The binder covers a patch of beta strands and adjoining loops on a cupin domain-containing protein from Actinomycetes. This surface combines hydrophobic side chains, stretches of accessible backbone and several arginines. The binder is a nanobody (VHH). None of its variants has been made or assayed, so all structures and outcomes here are computed predictions.

Target sequence, possibly a single domain of the protein: MRTLALRGGARVAVVPAEWCDAFGVVIRGRVQLELRDSEPGPILGRGAGFWLRGTGVRALRNPGRRTAKVRVVTPGPARSPASRGTL

Starting nanobody: EVQLLESGGGEVQPGGSLRLSCAASGFTDPIVLMSWYRQAPGKQREWVSTINSFGVTYYAESVKGRFTISRDNAKNTLYLQMSSLRAEDTAVYYCATLTMSDRGGFPHFTFSWGQGTLVTVKP

Predicted complex (target, then binder):
């Protein structure tokens, strides 16, 4: 499980294929998803989850002044056959 | 703790429609994501659709335009409206949730799965 930190105003490029079946959850501050050609996407606050694979997201941006944090979470099996996180 | 019960699976002809439901109960922490996954015989589990706590929806390319995910917050129930069904949509469909606990100032994440409901699209 990884944590991404974005200082105020920061932009972090992401490669959605590297996320596979993982997803992000905003755990501090707010993060704006940024699409191709720097087109702005939705702004997500603490507790918001988001998926990157197949969505066209190219970067995460912190539109605020305080450091934002995103936790990268991989789905695990709870009561069903396990799924591998990469294929 | 979180319990998920899927329903609405069944047999349908190609081009048909089904609505899947997932009743969530027993959660004490905020649900940050609710998702549908599917697993066809002999294949790996495949992500289908996700809805987050703010109502933002995400779809796999193979189902975009045919499936609609939604949530009824009053009933804590997740839905998947499936239309224009094809033989390749035949699978066991699973509901899943992610909850976040912030006990002790450190977030903990719990991912929970339902038991699955079978959808069969006859050839």
């Amino acid at each position: 499980m990884r944590t991404l930190a974005l200082r105020g105003g920061a932009r972090v490029a992401v490669v959605p294929a590297e996320w596979c079946d993982a997803f992000g959850v905003v755990i501090r501050g707010r993060v704006q998803l940024e699409l191709r050609d720097s087109e702005p996407g939705p702004i997500l606050g603490r507790g918001a989850g988001f998926w990157l694979r197949g969505t066209g997201v190219r970067a995460l941006r912190n539109p605020g002044r305080r450091t934002a944090k995103v936790r990268v979470v991989t789905p695990g099996p709870a009561r069903s056959p396990a799924s591998r996180g990469t294929l | 703790e979180v319990q998920l019960l899927e329903s609405g699976g069944g047999e349908v002809q190609p081009g048909g429609s089904l609505r899947l439901s997932c009743a969530a109960s027993g959660f004490t922490d905020p649900i940050v994501l609710m998702s549908w996954y599917r697993q066809a015989p002999g294949k790996q589990r495949e992500w289908v659709s996700t809805i987050n706590s703010f109502g933002v929806t995400y779809y796999a390319e193979s189902v975009k335009g045919r499936f609609t995910i939604s949530r009824d917050n009053a009933k804590n129930t997740l839905y998947l409206q499936m239309s224009s069904l094809r033989a390749e949509d035949t699978a066991v469909y699973y509901c899943a949730t992610l909850t976040m606990s912030d006990r002790g100032g450190f977030p903990h994440f719990t991912f929970s799965w339902g038991q699955g409901t079978l959808v069969t699209v006859k050839p």

Numbering runs sequentially along each chain and follows no antibody scheme. At the start, the nanobody's CDR1 loop lies against target F23, V25 and G49, and CDR2 follows the target from A48 to W51. CDR3 reaches a broad area that includes target F23, V25, R46, R71 and V73. Each design makes a single nanobody mutation in the running best, initially the starting sequence, and is compared with it.

Design 1. What does F109Y, in CDR3, do to predicted binding?

Result: It brings a predicted loss. F109 rests against target M1, V25, I27, R71 and V73, whereas the tyrosine variant cannot be placed reliably on the target. The added hydroxyl may suit this mostly nonpolar site poorly, but no dependable contacts are available to confirm that.

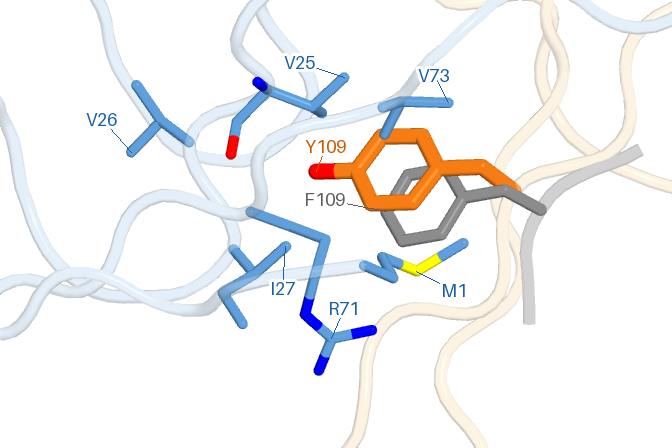
F109Y is overlaid on the earlier complex, with the old side chain gray, the new one orange, and target residues including V25, I27, R71 and V73 blue. The close-ups each come from a single predicted structure, whose polar contacts are dashed; a bond that most other predictions lack is treated as absent in the text.

Design 2. How does F54Q, which trades an aromatic ring in CDR2 for an amide, compare?

Result: This is a predicted gain, and Q54 enters the running best. The phenylalanine lay against target A48. Glutamine keeps that contact, adds target L44 and hydrogen-bonds to the backbone of target I43 and G45, while binder T50 settles against target F23. An amide can pair with backbone groups as a phenyl ring cannot, which probably explains the advantage.

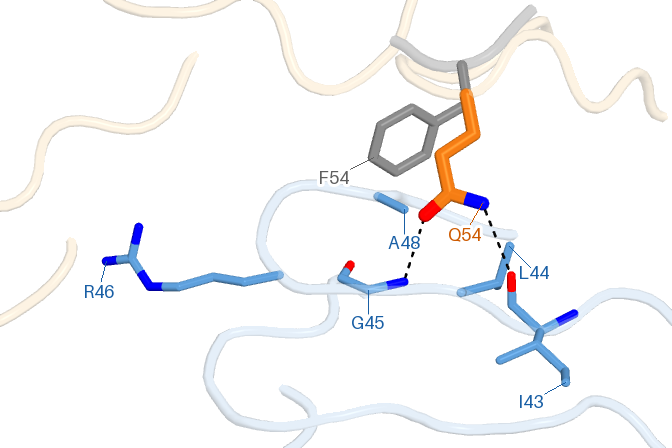
F54Q is shown with target I43, L44, G45, R46 and A48.

Design 3. What follows from L33S in the nanobody's CDR1?

Result: A large predicted loss follows. The leucine sits against target F23 and G49, and with serine the modelled binding arrangement becomes uncertain. This running best may depend on that nonpolar contact, though the need could vary with the rest of the interface.

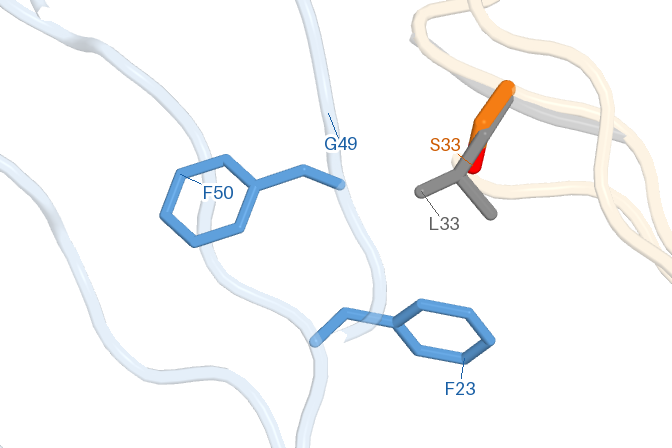
L33S is superimposed on the earlier complex beside target F23, G49 and F50.

Design 4. F106D puts a negative charge in CDR3. What is the effect?

Result: The mutation gives a predicted gain and is carried forward. F106 only grazed target R71, whereas aspartate forms a salt bridge with it. Binder P107 also acquires a backbone hydrogen bond to R71, although binder Y58 loses touch with target W51. Pairing opposite charges plausibly makes better use of a position where the ring had little to lean on.

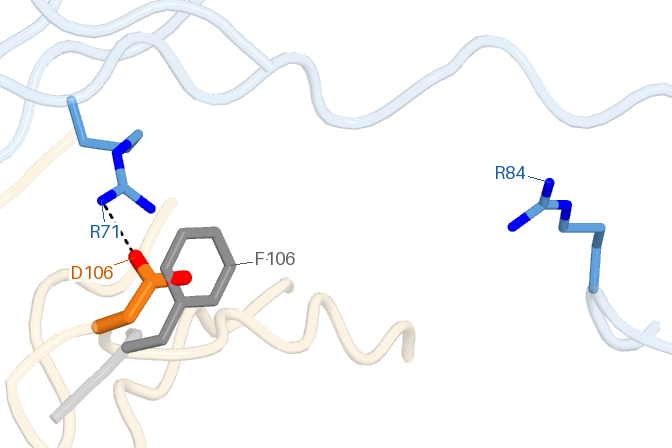
F106D appears with target R71 and R84.

Design 5. What happens with P107I, at the next position in CDR3?

Result: Predicted binding is essentially unchanged, and the proline stays. Isoleucine keeps the contact with target I27, but the backbone hydrogen bond to target R71 goes, as does the salt bridge from binder D106. The contacts do not explain why this costs so little, and they caution against crediting the previous gain to the salt bridge alone.

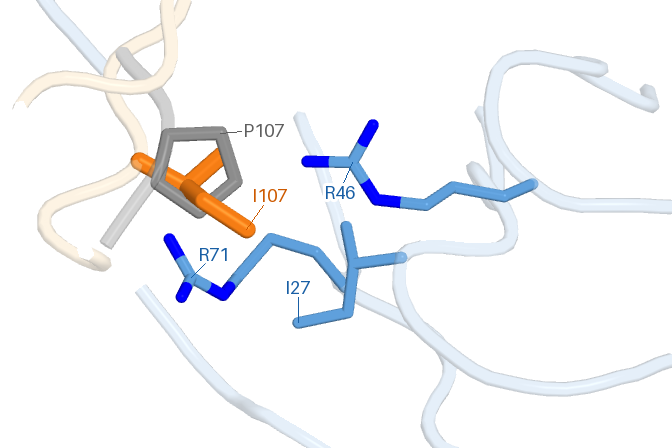
P107I is drawn among target I27, R46 and R71.

Design 6. How does the nanobody respond to S53G, which removes a side chain from CDR2?

Result: The outcome is a predicted loss. Serine hydrogen-bonds to the backbone of target G47, while glycine makes no lasting contact. Binder V32 now meets target G47 and binder Y58 regains target W51, without making up the difference. The missing bond is a likely cause, and glycine may also loosen the loop.

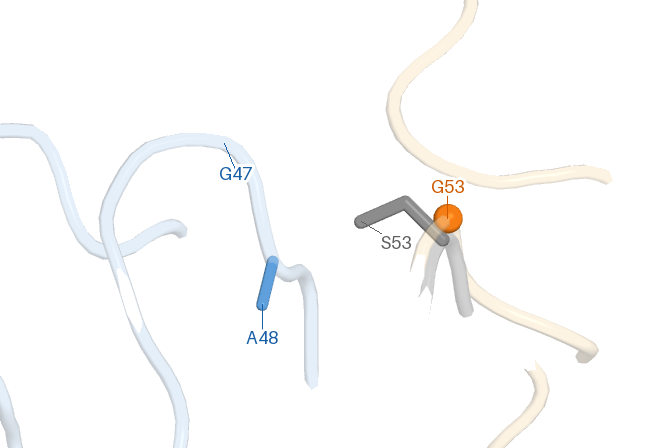
S53G is seen next to target G47 and A48.

Design 7. What comes of F109S, a small polar residue in place of a CDR3 ring?

Result: The predicted loss is large. In the running best, F109 presses on target V25, R71 and V73, but serine merely brushes target M1, R71 and V73. Contacts appear elsewhere, with binder V32, Y58 and M100 meeting target G47, W51 and V25 respectively. They apparently cannot replace a ring that covers the hydrophobic face of these strands.

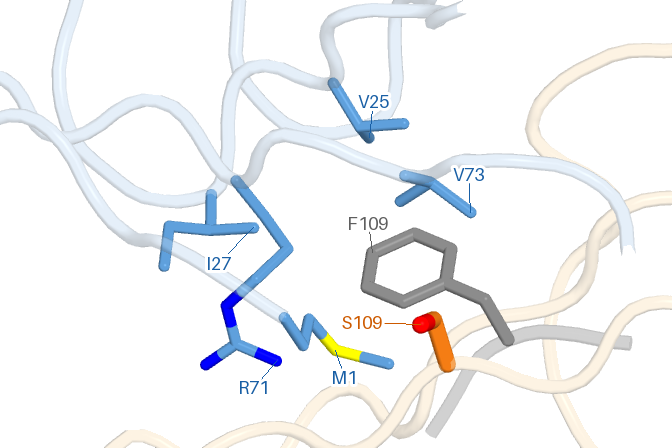
F109S is shown against target M1, V25, I27, R71 and V73.

Design 8. N52D turns a CDR2 amide into an acid of similar shape. How does it fare?

Result: It produces a large predicted loss. N52 lies against target G49 and hydrogen-bonds to its backbone, whereas aspartate hardly touches it. The bonds from binder S53 to target G47 and from binder Q54 to target I43 and G45 disappear too. Aspartate adds a charge and lacks the amide's hydrogen-bond donor, and either change could unsettle this whole stretch of CDR2.

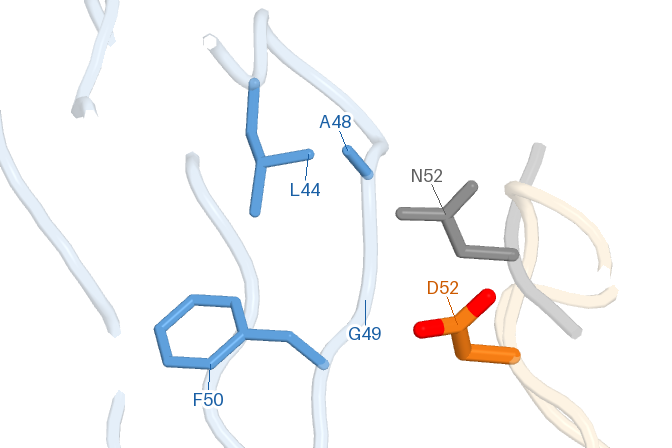
N52D is pictured with target L44, A48, G49 and F50.

Design 9. What does F109Y do now that the nanobody carries Q54 and D106?

Result: Here it causes a large predicted loss. Phenylalanine covers target V25, R71 and V73, and the tyrosine variant again has no trustworthy placement. Together with the serine result, this suggests that the site favors a side chain that is both large and nonpolar.

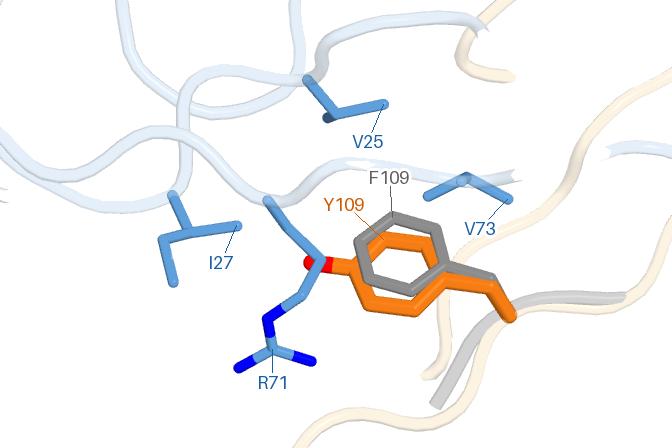
F109Y is overlaid on the earlier complex with target V25, I27, R71 and V73.

Design 10. Where does L33I, which moves the branch point of a CDR1 side chain, rank?

Result: It comes out about level in predicted binding, so leucine is retained. Isoleucine touches target F23 and G49 just as leucine does, and binder V32 picks up target G47. The site seems to accept either shape.

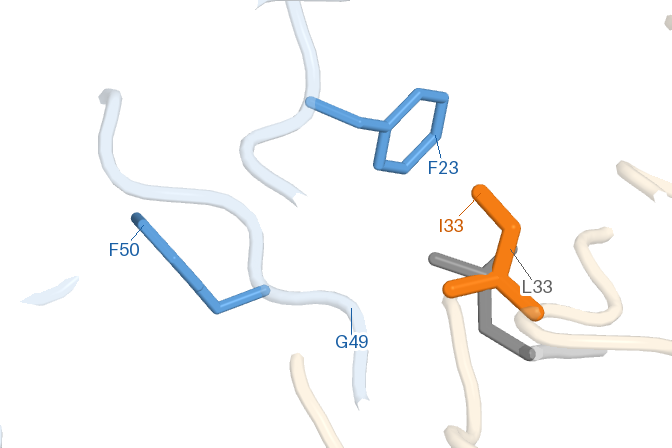
L33I is displayed beside target F23, G49 and F50.

Design 11. What is the effect of D106Y in CDR3?

Result: Tyrosine leads to a predicted loss. It lies along target R71 and hydrogen-bonds to it, but gives up the salt bridge that aspartate made. Aspartate has now outranked both phenylalanine and tyrosine, suggesting that a small acid suits this spot beside the arginine better than a neutral ring.

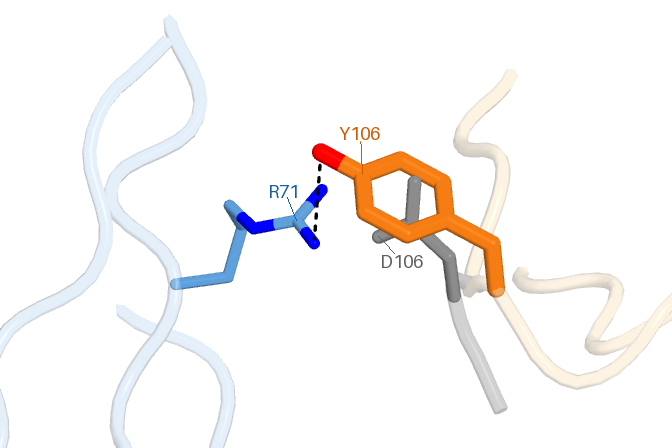
D106Y is shown with target R71.

Design 12. How does N52E, with its longer, acidic side chain in CDR2, compare?

Result: A large predicted loss results. Glutamate only skims target G49 and lacks asparagine's hydrogen bond to that backbone. Binder S53 and Q54 lose their bonds to target G47 and I43 respectively, and binder T50 leaves target F23. New contacts of binder Y58 with target W51 and binder F109 with target M1 do not compensate. Extra reach appears to be no substitute for a neutral donor.

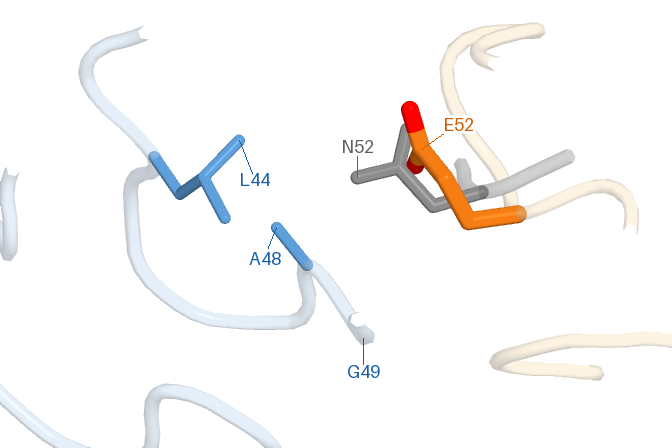
N52E appears alongside target L44, A48 and G49.

Design 13. Y58F takes the hydroxyl off a CDR2 ring. What follows?

Result: The design shows a predicted gain and becomes the running best. Tyrosine contacted the target's L33 and F50, and phenylalanine keeps these while adding target W51. Without a hydroxyl that needs water or a polar partner, the ring probably fits more comfortably among these hydrophobic side chains.

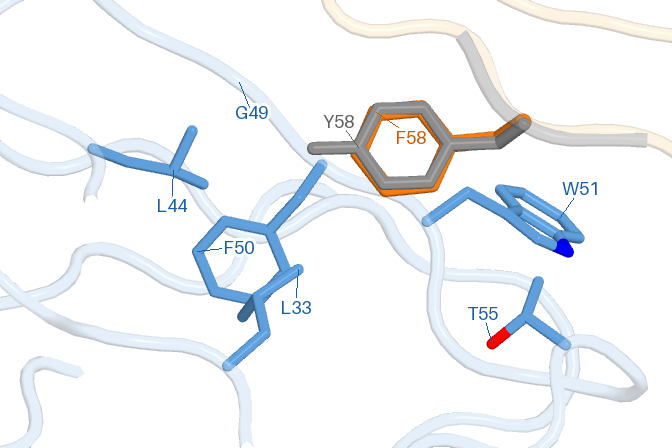
Y58F is drawn with target L33, L44, G49, F50, W51 and T55.

Design 14. What does L33S do in CDR1 of the present running best?

Result: There is no appreciable predicted change, and leucine stays. Serine gives up the contact with target G49 and scarcely reaches target F23. Binder F58 loses target W51, while binder W47 gains target T55 and binder L98 gains target F23. The same mutation was very costly in design 3, before F106D and Y58F. Support from the rest of the interface may now make the leucine dispensable, but neither mutation can be singled out as the reason.

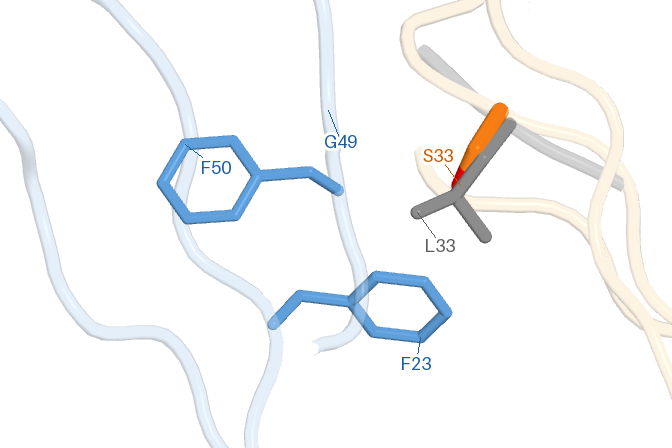
L33S is seen with target F23, G49 and F50.

Design 15. How does V32Q, a longer and more polar residue in CDR1, perform?

Result: It registers a predicted loss. Valine rests on target V25, whereas glutamine lies against target G47 instead, and binder W47 adds a contact with target T55. A compact nonpolar side chain may simply fit the space beside V25 better.

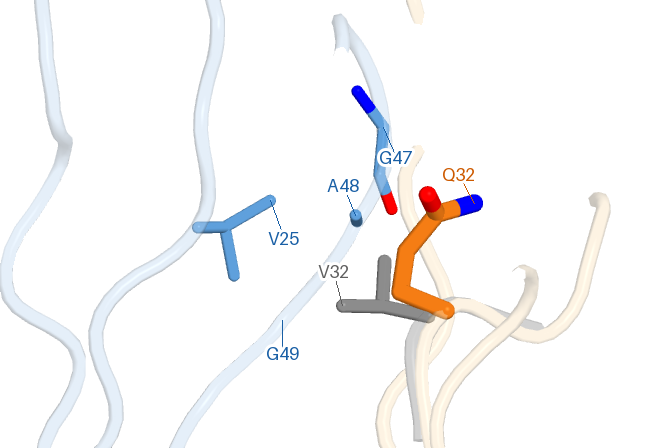
V32Q is pictured among target V25, G47, A48 and G49.

Design 16. With F58 now in CDR2, what is the outcome of N52D?

Result: Once more there is a large predicted loss. The hydrogen bond to the backbone of target G49 gives way to glancing contacts with target L44, A48 and G49. Binder T50 parts from target F23, and binder S53 and Q54 lose their bonds to target G47 and I43. The recurring pattern suggests that N52 helps hold its neighbors in position.

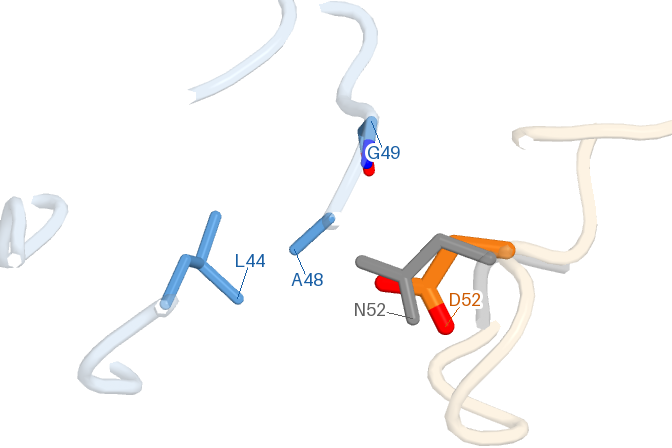
N52D is displayed with target L44, A48 and G49.

Design 17. What happens when Q54R places a positive charge in CDR2?

Result: Arginine brings a predicted loss. Glutamine bonds to the backbone of target I43 and G45 and nestles against target L44 and A48, while arginine makes only faint contact with G45 and A48. Arginine can donate hydrogen bonds too, so its length or charge is the likelier problem.

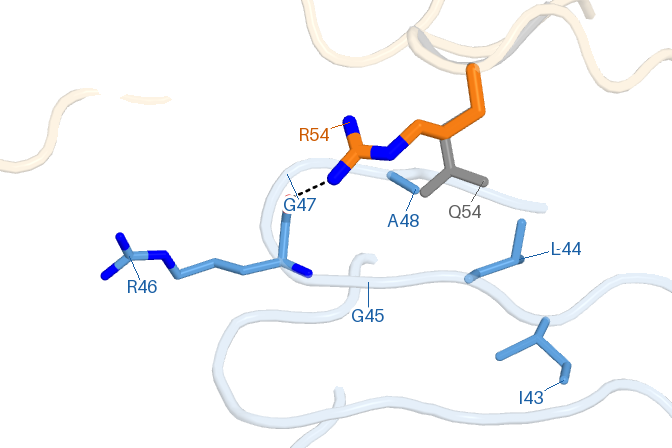
Q54R is shown along the target segment from I43 to A48.

Design 18. F111V swaps a CDR3 ring for a short branched side chain. How does it compare?

Result: The swap amounts to a predicted loss. F111 spans target F23, V73 and P75, but valine barely reaches F23. Binder T50 and L98 also come away from target F23 and V73 respectively. Valine is hydrophobic but seems too small to fill this site.

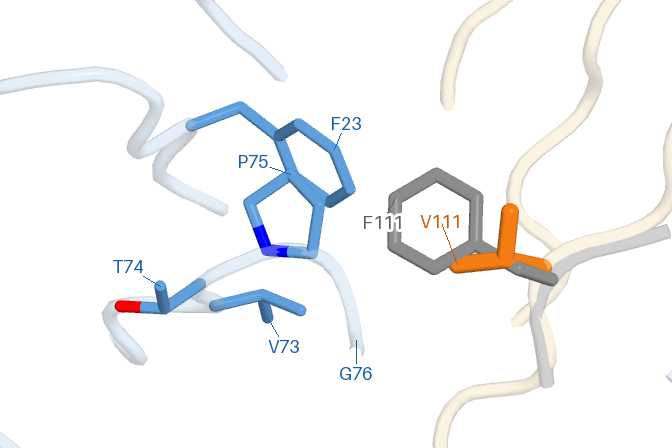
F111V appears with target F23, V73, T74, P75 and G76.

Design 19. What does V32L, which lengthens a nonpolar CDR1 side chain, do?

Result: It yields a predicted loss. Leucine keeps valine's contact with target V25 and adds target G47, but binder P107 loses target I27. Since glutamine also reaches G47 and also falls behind, extra length may be the shared difficulty, perhaps by nudging the nanobody's loops out of place.

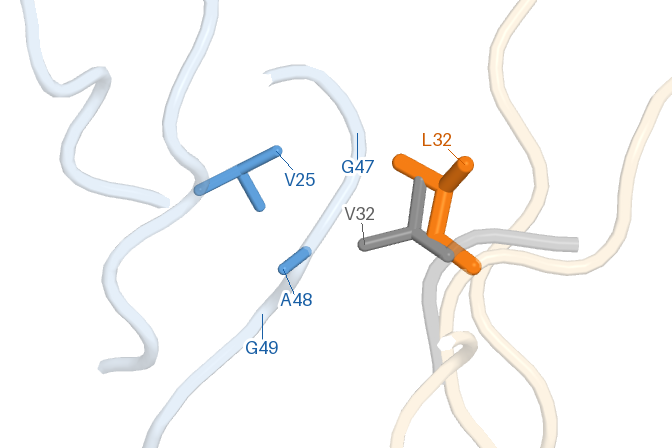
V32L is drawn beside target V25, G47, A48 and G49.

The best design overall is design 13, which carries F54Q, F106D and Y58F. Together they give a large predicted gain over the start, and the interface is modelled with confidence.

Its sequence: EVQLLESGGGEVQPGGSLRLSCAASGFTDPIVLMSWYRQAPGKQREWVSTINSQGVTFYAESVKGRFTISRDNAKNTLYLQMSSLRAEDTAVYYCATLTMSDRGGDPHFTFSWGQGTLVTVKP

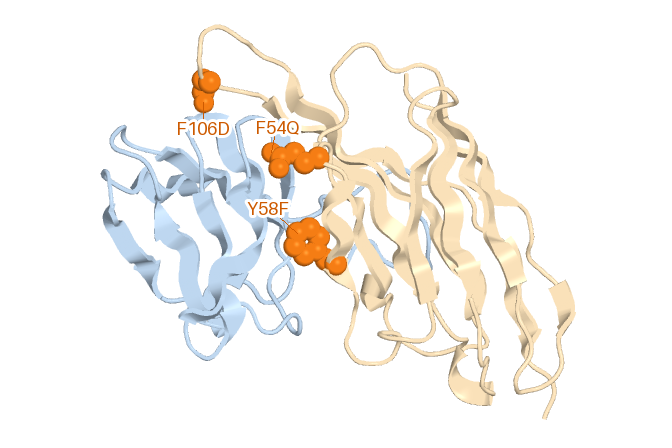
The whole final complex is shown with the target pale blue, the binder pale orange, and the side chains that differ from the start as orange spheres.

Along the target backbone from I43 to G49, the predictions favor neutral hydrogen-bonding side chains in CDR2, namely N52, S53 and Q54. Binder position 52 looks especially sensitive, because acids there also strip away the bonds of its neighbors. Glycine at 53 and arginine or phenylalanine at 54 are also best avoided.

On the hydrophobic surfaces, the predictions favor phenylalanine. Binder F58 meets target L33, F50 and W51, binder F109 covers target V25 and V73 beside R71, and binder F111 lies on target F23, V73 and P75. Adding a hydroxyl at 58 or 109 weakens predicted binding, as does shrinking the side chain at 109 or 111.

Beside target R71, they favor aspartate over an aromatic ring at binder position 106, and beside target V25, compact valine over longer residues at binder position 32. Binder positions 33 and 107 both accept isoleucine. A hydrophobic residue remains the safer predicted choice at 33, where tolerance of serine depends on the rest of the nanobody.